# Editing a minibinder against 2-amino-4-hydroxy-6-hydroxymethyldihydropteridine pyrophosphokinase

The target, from Gammaproteobacteria: MTETIFLGLGSNLDKPIRQIYRAIGSLGEFVDSIERANLYRSNPLGPQDQPDFINTVIKGRTSLTPEDLLGFVKRIERYQQRVETIRWGPRTIDIDILYFGNLNFNSSSLKIPHPEILKRSFVAIPLLDLLTNAITPTGDRIDRNRYDASTLVRIETQEEIQWL

The 81-residue starting binder: MRLTKEEKELIEKYRSKNAAKAIKDNPEEFRETIKKLLAIERKLFKKLEKAKTEEEKEEIKEDLKDVQEVIDYLLAKFFKK

Co-folded model of the target and the binder:
């Protein structure tokens, strides 16, 4: 049985757009029919020495269970961090399971829907790119006007993508 | 609680570098093998949560380490560089 899923992807290190594309490529082994939202850049609001974040969301289909999908995505995260060879280094890619069909799943290691979806503009805004009528898989409506659009810059040109 | 004979054989088969290299050329077999190993890992995590003695916990942790090493090794052959 396959289910439609939504995954959040983010990176702020080591060519973040490349890290996101690598992660999507790896995800393709177990996630079919991938549709990707726009890429968004945000500036950290705190210390000036943090790199910009790049975020997106993908939609796809999988036959993995929620827990097995978690195990798979965590290995992608570790693999991309391992390539950087840093013991205590920063993460180069984060992959969050946002929705898994219309399932409500709650365990010690995994909560679906992801509890931060509606709190974070860098999740909600890309997610809106992929939703019909701004309605989530669990039936909630997302109001774009609740988010401060000035905190996100959509990456719109192929030239910008090549440089990040 | 111990892995079944079939589960142990699957893990041991892919500890071999030759078997791990060969599966890369068989995408469908690769996907099914990874799914089986992830299911074994999930089962072991649930057993660890229910374990009552430190001896039982240690045995389960050893089995977890074995299956996790195989999963990590196989996926590293596939992940995009």

Binder helices 3 and 4 lay across a mostly helical site. There the target offered a hydrophobic patch (F30, L64, F72, I76 and Y79), along with acidic E29, E67 and D68 and basic R75 and R78. All structures and outcomes here came from a model's predictions, and none from experiment.

Edited positions always belong to the binder. Each mutant was made from, and compared with, the best design so far, called the template.

## The hydrophobic patch and its neighbors

The first mutant changed L to F at position 38 and F to L at position 78. L38 had rested against target D68, and F78 against target E29. It came out ahead in the prediction and became the template. F38 reached target L64 and F72 as well as D68, and L78 stayed on E29, although binder F79 lost target R75 and binder K80 lost target R22 and G25. The larger ring may have covered the patch better, but neither edit was tested alone.

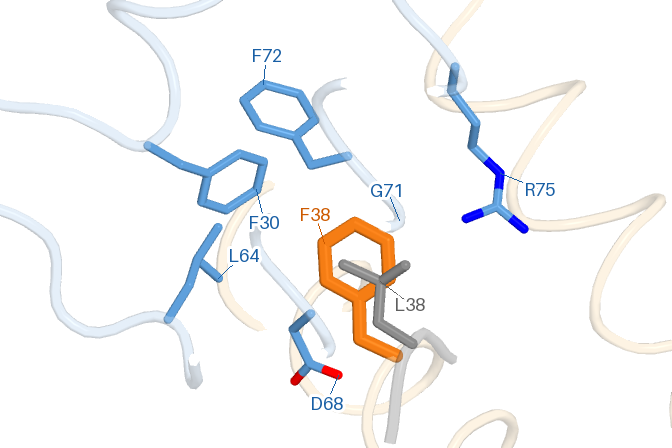
L to F at position 38, with the old side chain gray, the new one orange, and target residues including L64, D68 and F72 blue. The close-ups each come from a single predicted structure, whose polar contacts are dashed; the text goes by what most predictions agree on, which may be fewer bonds.

Next came F to Y at position 38, A to M at 39, R to S at 42 and F to I at 79. Both phenylalanines had sat on the patch, A39 had grazed target D68, and R42 had formed a salt bridge with it. By the model, this mutant was far less likely to bind. No reliable pose emerged; losing the bridge while disturbing both rings was a plausible cause.

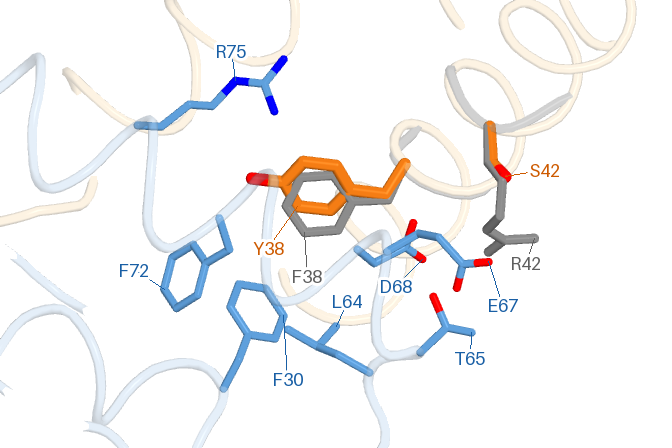
F to Y at 38 and R to S at 42, laid onto the template's pose near target L64, E67, D68 and F72.

Another mutant combined E to Q at position 41, F to L at 79 and K to E at 80. E41 had paired with target R75, F79 had contacted target S26, F72, I76 and Y79, and K80 had only brushed Y79. The prediction put it behind. Q41 hardly reached R75, L79 kept just S26 and Y79, and E80 remained marginal. The missing charge pair, the smaller side chain at 79, or both probably mattered.

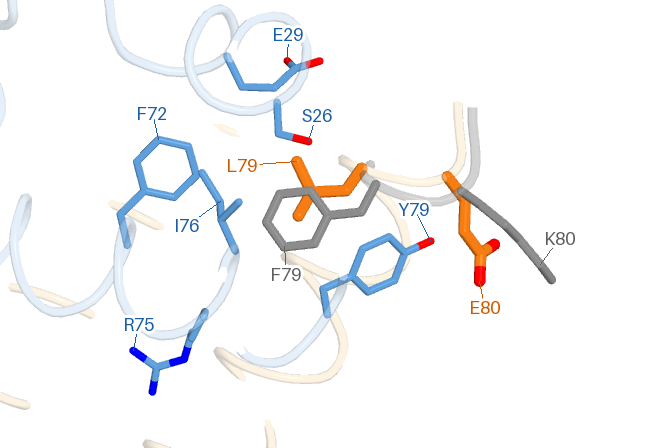
F to L at 79 and K to E at 80, with target S26, F72, I76 and Y79.

F to R at position 30 was tried with F to K at 38, I to E at 71 and A to W at 76. Binder F30 had lacked a steady contact, F38 had covered the patch, I71 had leaned on target R75, and A76 had skimmed target Y79. This came out far behind in the prediction, with no dependable placement. Putting charges where F38 and I71 had made nonpolar contacts may have been costly.

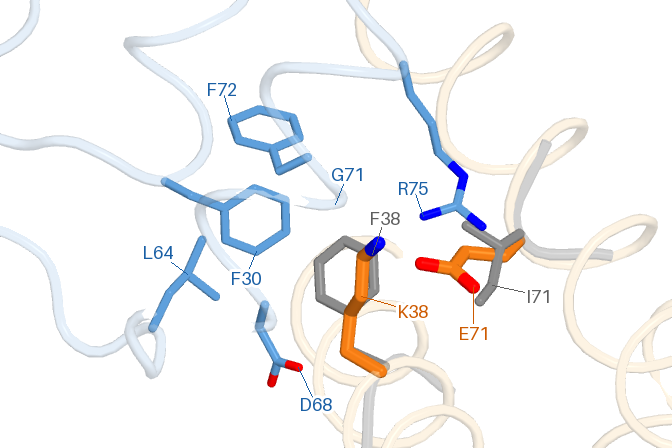
F to K at 38 and I to E at 71, overlaid on the template's pose beside target L64, F72 and R75.

The next edits were L to Q at position 75 and L to R at 78. L75 had lain against target F72 and R75, and L78 against target E29. The model found binding much less likely and could not place the binder with confidence. Both edits made helix 4 more polar, presumably leaving it less suited to the patch.

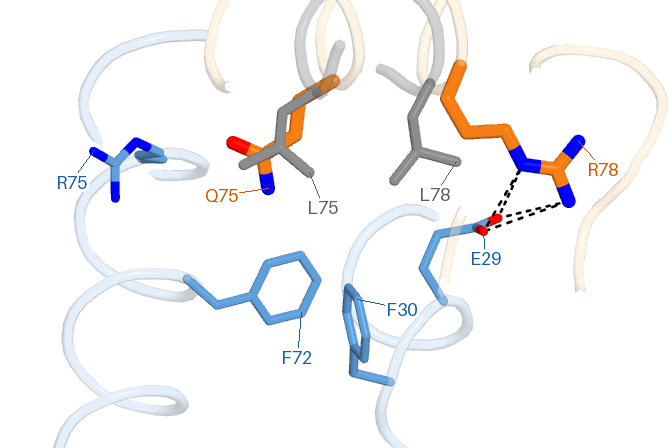
L to Q at 75 and L to R at 78, with target E29, F30, F72 and R75.

## The end of helix 4 and the flanks

One mutant carried K to H at position 46, F to W at 79 and K to E at 80. K46 had no steady partner, F79 had sat among target S26, F72, I76 and Y79, and K80 had grazed Y79. It was more likely to bind, by the model, and became the template. W79 kept those neighbors, added target R75 and hydrogen-bonded to the backbone of target S26, while H46 and E80 gained no contacts. Tryptophan's broader ring and NH donor offered a likely explanation, though that edit was not isolated.

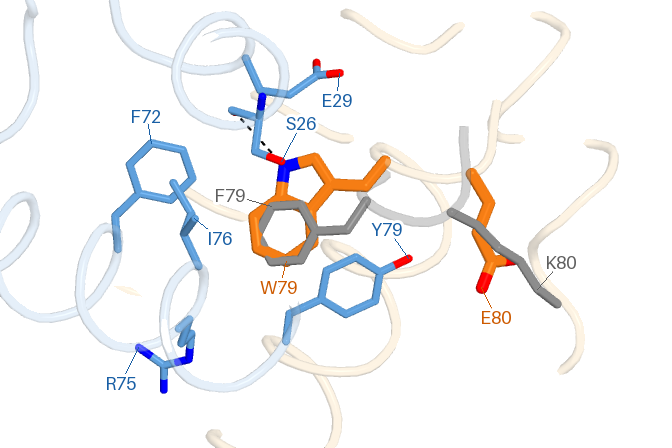
F to W at 79 and K to E at 80, with target S26, F72, R75, I76 and Y79.

Then came T to V at position 33, K to R at 43, A to K at 76 and K to R at 81. T33 and K43 had made no lasting contact, A76 had brushed target Y79, and K81 had formed a salt bridge with target E29. The prediction placed this mutant ahead, and all four edits were carried forward. The new residues behaved like the old. Elsewhere, binder H46 gained a hydrogen bond to target E67, and binder R31 lost some packing against E29. These contacts did not clearly explain the gain.

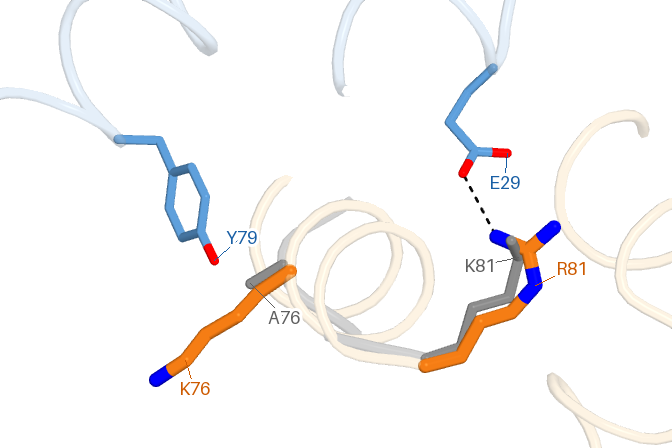
K to R at 81 and A to K at 76, with target E29 and Y79.

K to Y at position 35 was combined with R to T at 42 and W to H at 79. K35 had touched target F30 and L64, R42 had paired with target D68, and W79 had spanned target S26 and the patch. Binding became far less likely, by the model. The pose shifted, putting Y35 on target Y21, I24 and G25, T42 on target S26, and H79 at the backbone of target L164. Losing several original contacts together probably dislodged the binder.

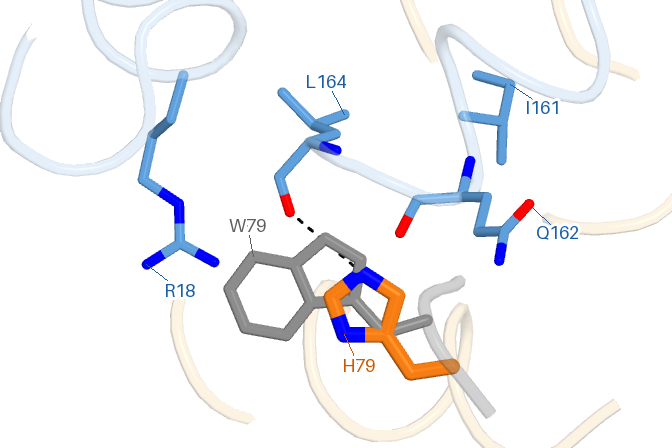
W to H at 79 near target R18, I161, Q162 and L164, with the template laid onto the mutant's pose.

## The charged rim

The following mutant changed E to L at position 41, Q to E at 68, D to E at 72 and L to T at 78. E41 and D72 had both formed salt bridges with target R75, Q68 had just reached it, and L78 had grazed target E29. It fell far behind in the prediction and had no trustworthy pose. Leucine could not replace the charge of E41, and a longer acid at 72 may have fitted poorly.

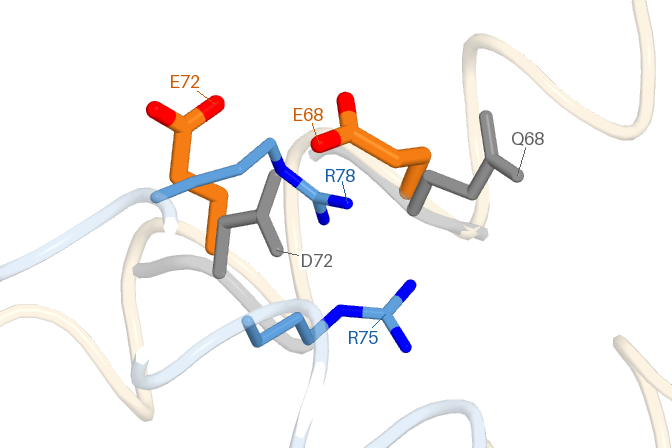
D to E at 72 and Q to E at 68, laid onto the template's pose near target R75 and R78.

I to L at position 34 was paired with R to D at 42. I34 had rested on target F30, while R42 had touched target E67 and bridged to D68. The model judged this mutant much less likely to bind and left its placement uncertain. An aspartate facing two acids suggested repulsion, though the altered shape at 34 could have contributed.

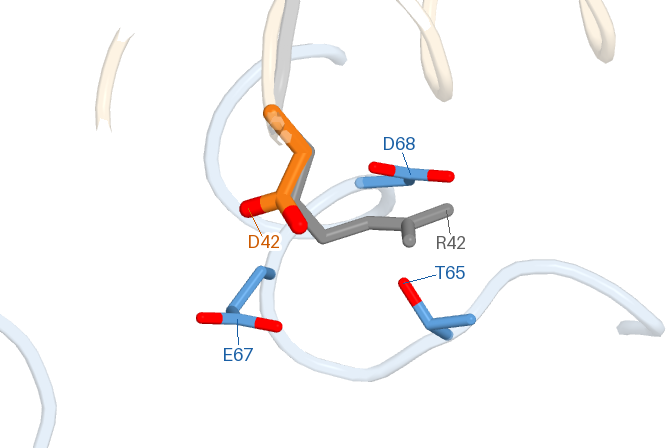
R to D at 42, overlaid on the template's pose beside target T65, E67 and D68.

Another set was R to H at position 31, D to F at 72 and E to M at 80. R31 had paired with target E29 and touched target F30, D72 had paired with target R75, and E80 had hydrogen-bonded to target Y79. In the prediction it came out far behind. The binder moved, with its new F72 against target Y21, I24, I34 and R36, and H31 and M80 without steady partners. The lost polar contacts may have helped set its orientation.

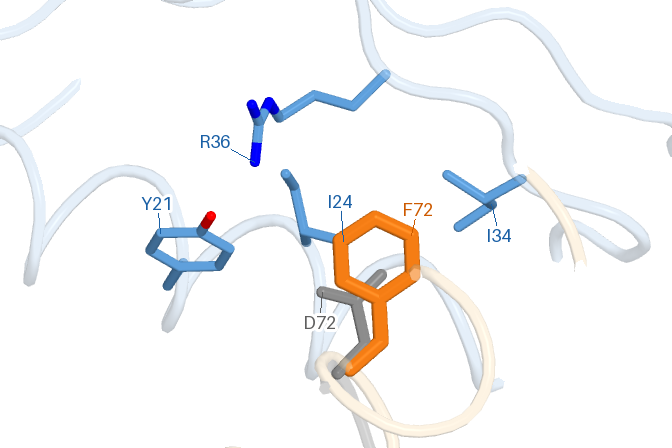
D to F at 72 near target Y21, I24, I34 and R36, with the template laid onto the mutant's pose.

E to Y at position 41 went in with R to Y at 42 and I to P at 71. E41 and I71 had engaged target R75, and R42 target E67 and D68. This mutant was far less likely to bind, by the model, and no clear pose was found. Two salt-bridging charges were gone, and proline, lacking a backbone NH, may have distorted helix 4.

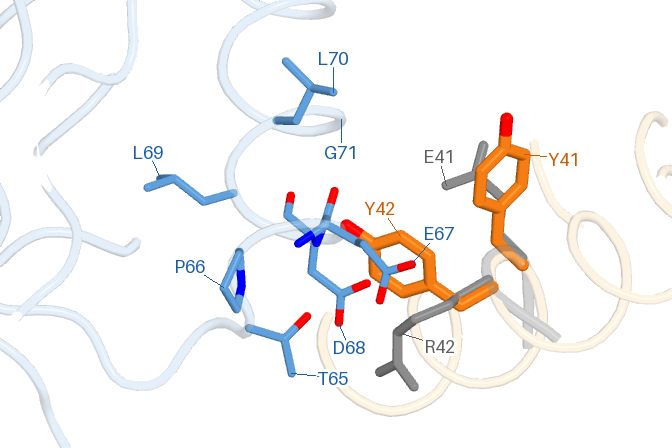
R to Y at 42 and E to Y at 41, laid onto the template's pose near target E67, D68 and G71.

## Around target F30 and L64

The next mutant changed K to R at position 35 and F to L at 38. Both old residues had touched target F30 and L64, and F38 also target D68 and F72. It came out about level in the prediction, so the template stayed. R35 kept only F30, and L38 only D68. The reduced contacts did not explain the tie, which cautioned against crediting F38 alone for the first mutant's gain.

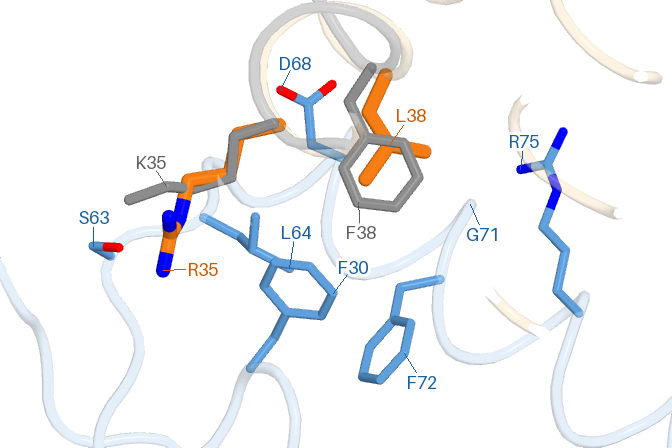
F to L at 38 and K to R at 35, with target F30, L64, D68 and F72.

F to R at position 38 was tested with R to N at 81. F38 had occupied the patch, and R81 had paired with target E29. The prediction left this mutant far behind, without a convincing pose. As with lysine earlier, burying a charge at 38 probably hurt, although the lost charge at 81 could also have mattered.

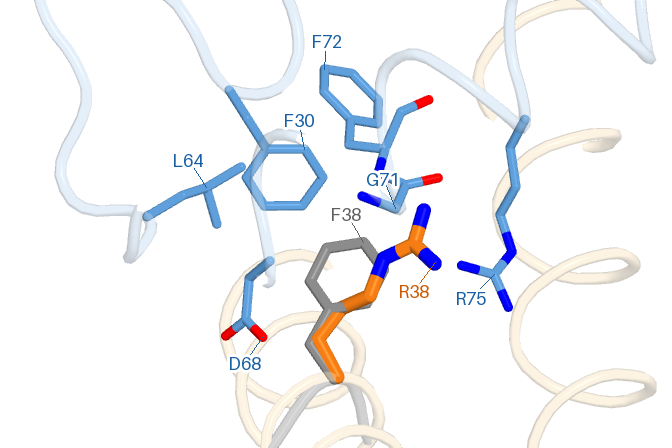
F to R at 38, overlaid on the template's pose beside target F30, L64, D68 and F72.

A further mutant carried R to L at position 31, I to L at 34, E to K at 41 and I to V at 71. R31 had bridged to target E29 and, like I34, touched target F30; E41 and I71 had met target R75. By the model, binding was much less likely, and the pose was unresolved. The edits removed two charge pairs, and K41 may have repelled R75.

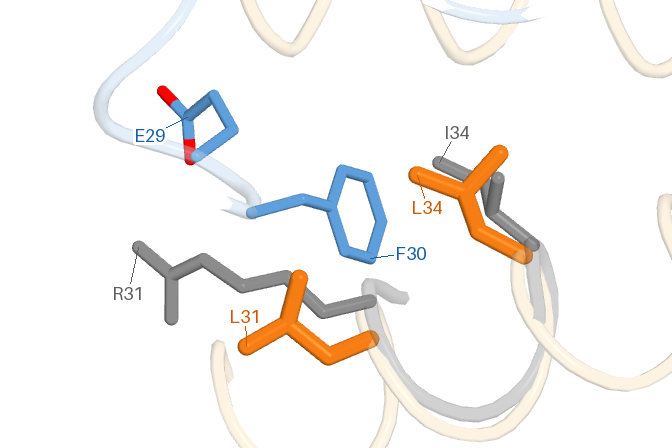
R to L at 31 and I to L at 34, laid onto the template's pose near target E29 and F30.

## The whole interface

The best design was the seventh mutant: MRLTKEEKELIEKYRSKNAAKAIKDNPEEFREVIKKLFAIERRLFHKLEKAKTEEEKEEIKEDLKDVQEVIDYLLKKLWER

It came out far ahead of the start in the prediction, with a confidently modelled interface. It differed by V33, F38, R43, H46, K76, L78, W79, E80 and R81.

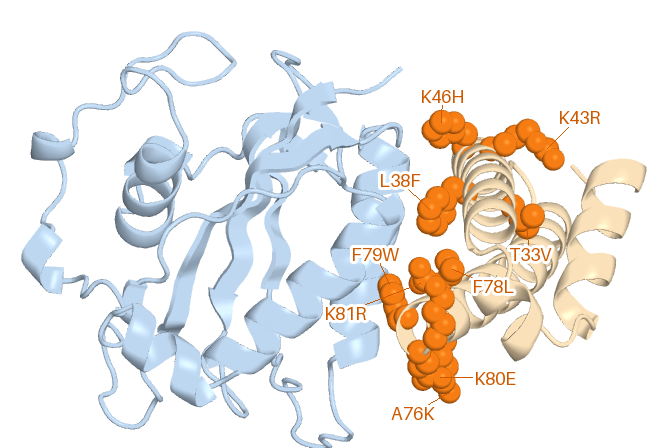
The final complex, with the target pale blue, the binder pale orange and side chains that differ from the start as orange spheres.

The predictions favored a hydrophobic binder center: I34 on target F30, phenylalanine or leucine at 38, I71 and L75 along target R75, and a large aromatic at 79, where tryptophan also bonded to the target backbone. Around it they favored complementary charges, with binder R31 and R81 facing target E29, binder R42 facing target D68, and binder E41 and D72 facing target R75. Binder K35, H46 and E80 added contacts at the edges.

They disfavored mutants with polar or charged groups at 38 or 75, smaller residues at 79, removed or reversed rim charges, or proline within helix 4. Every mutant carried several edits, so this overall pattern was better supported than the verdict on any single position.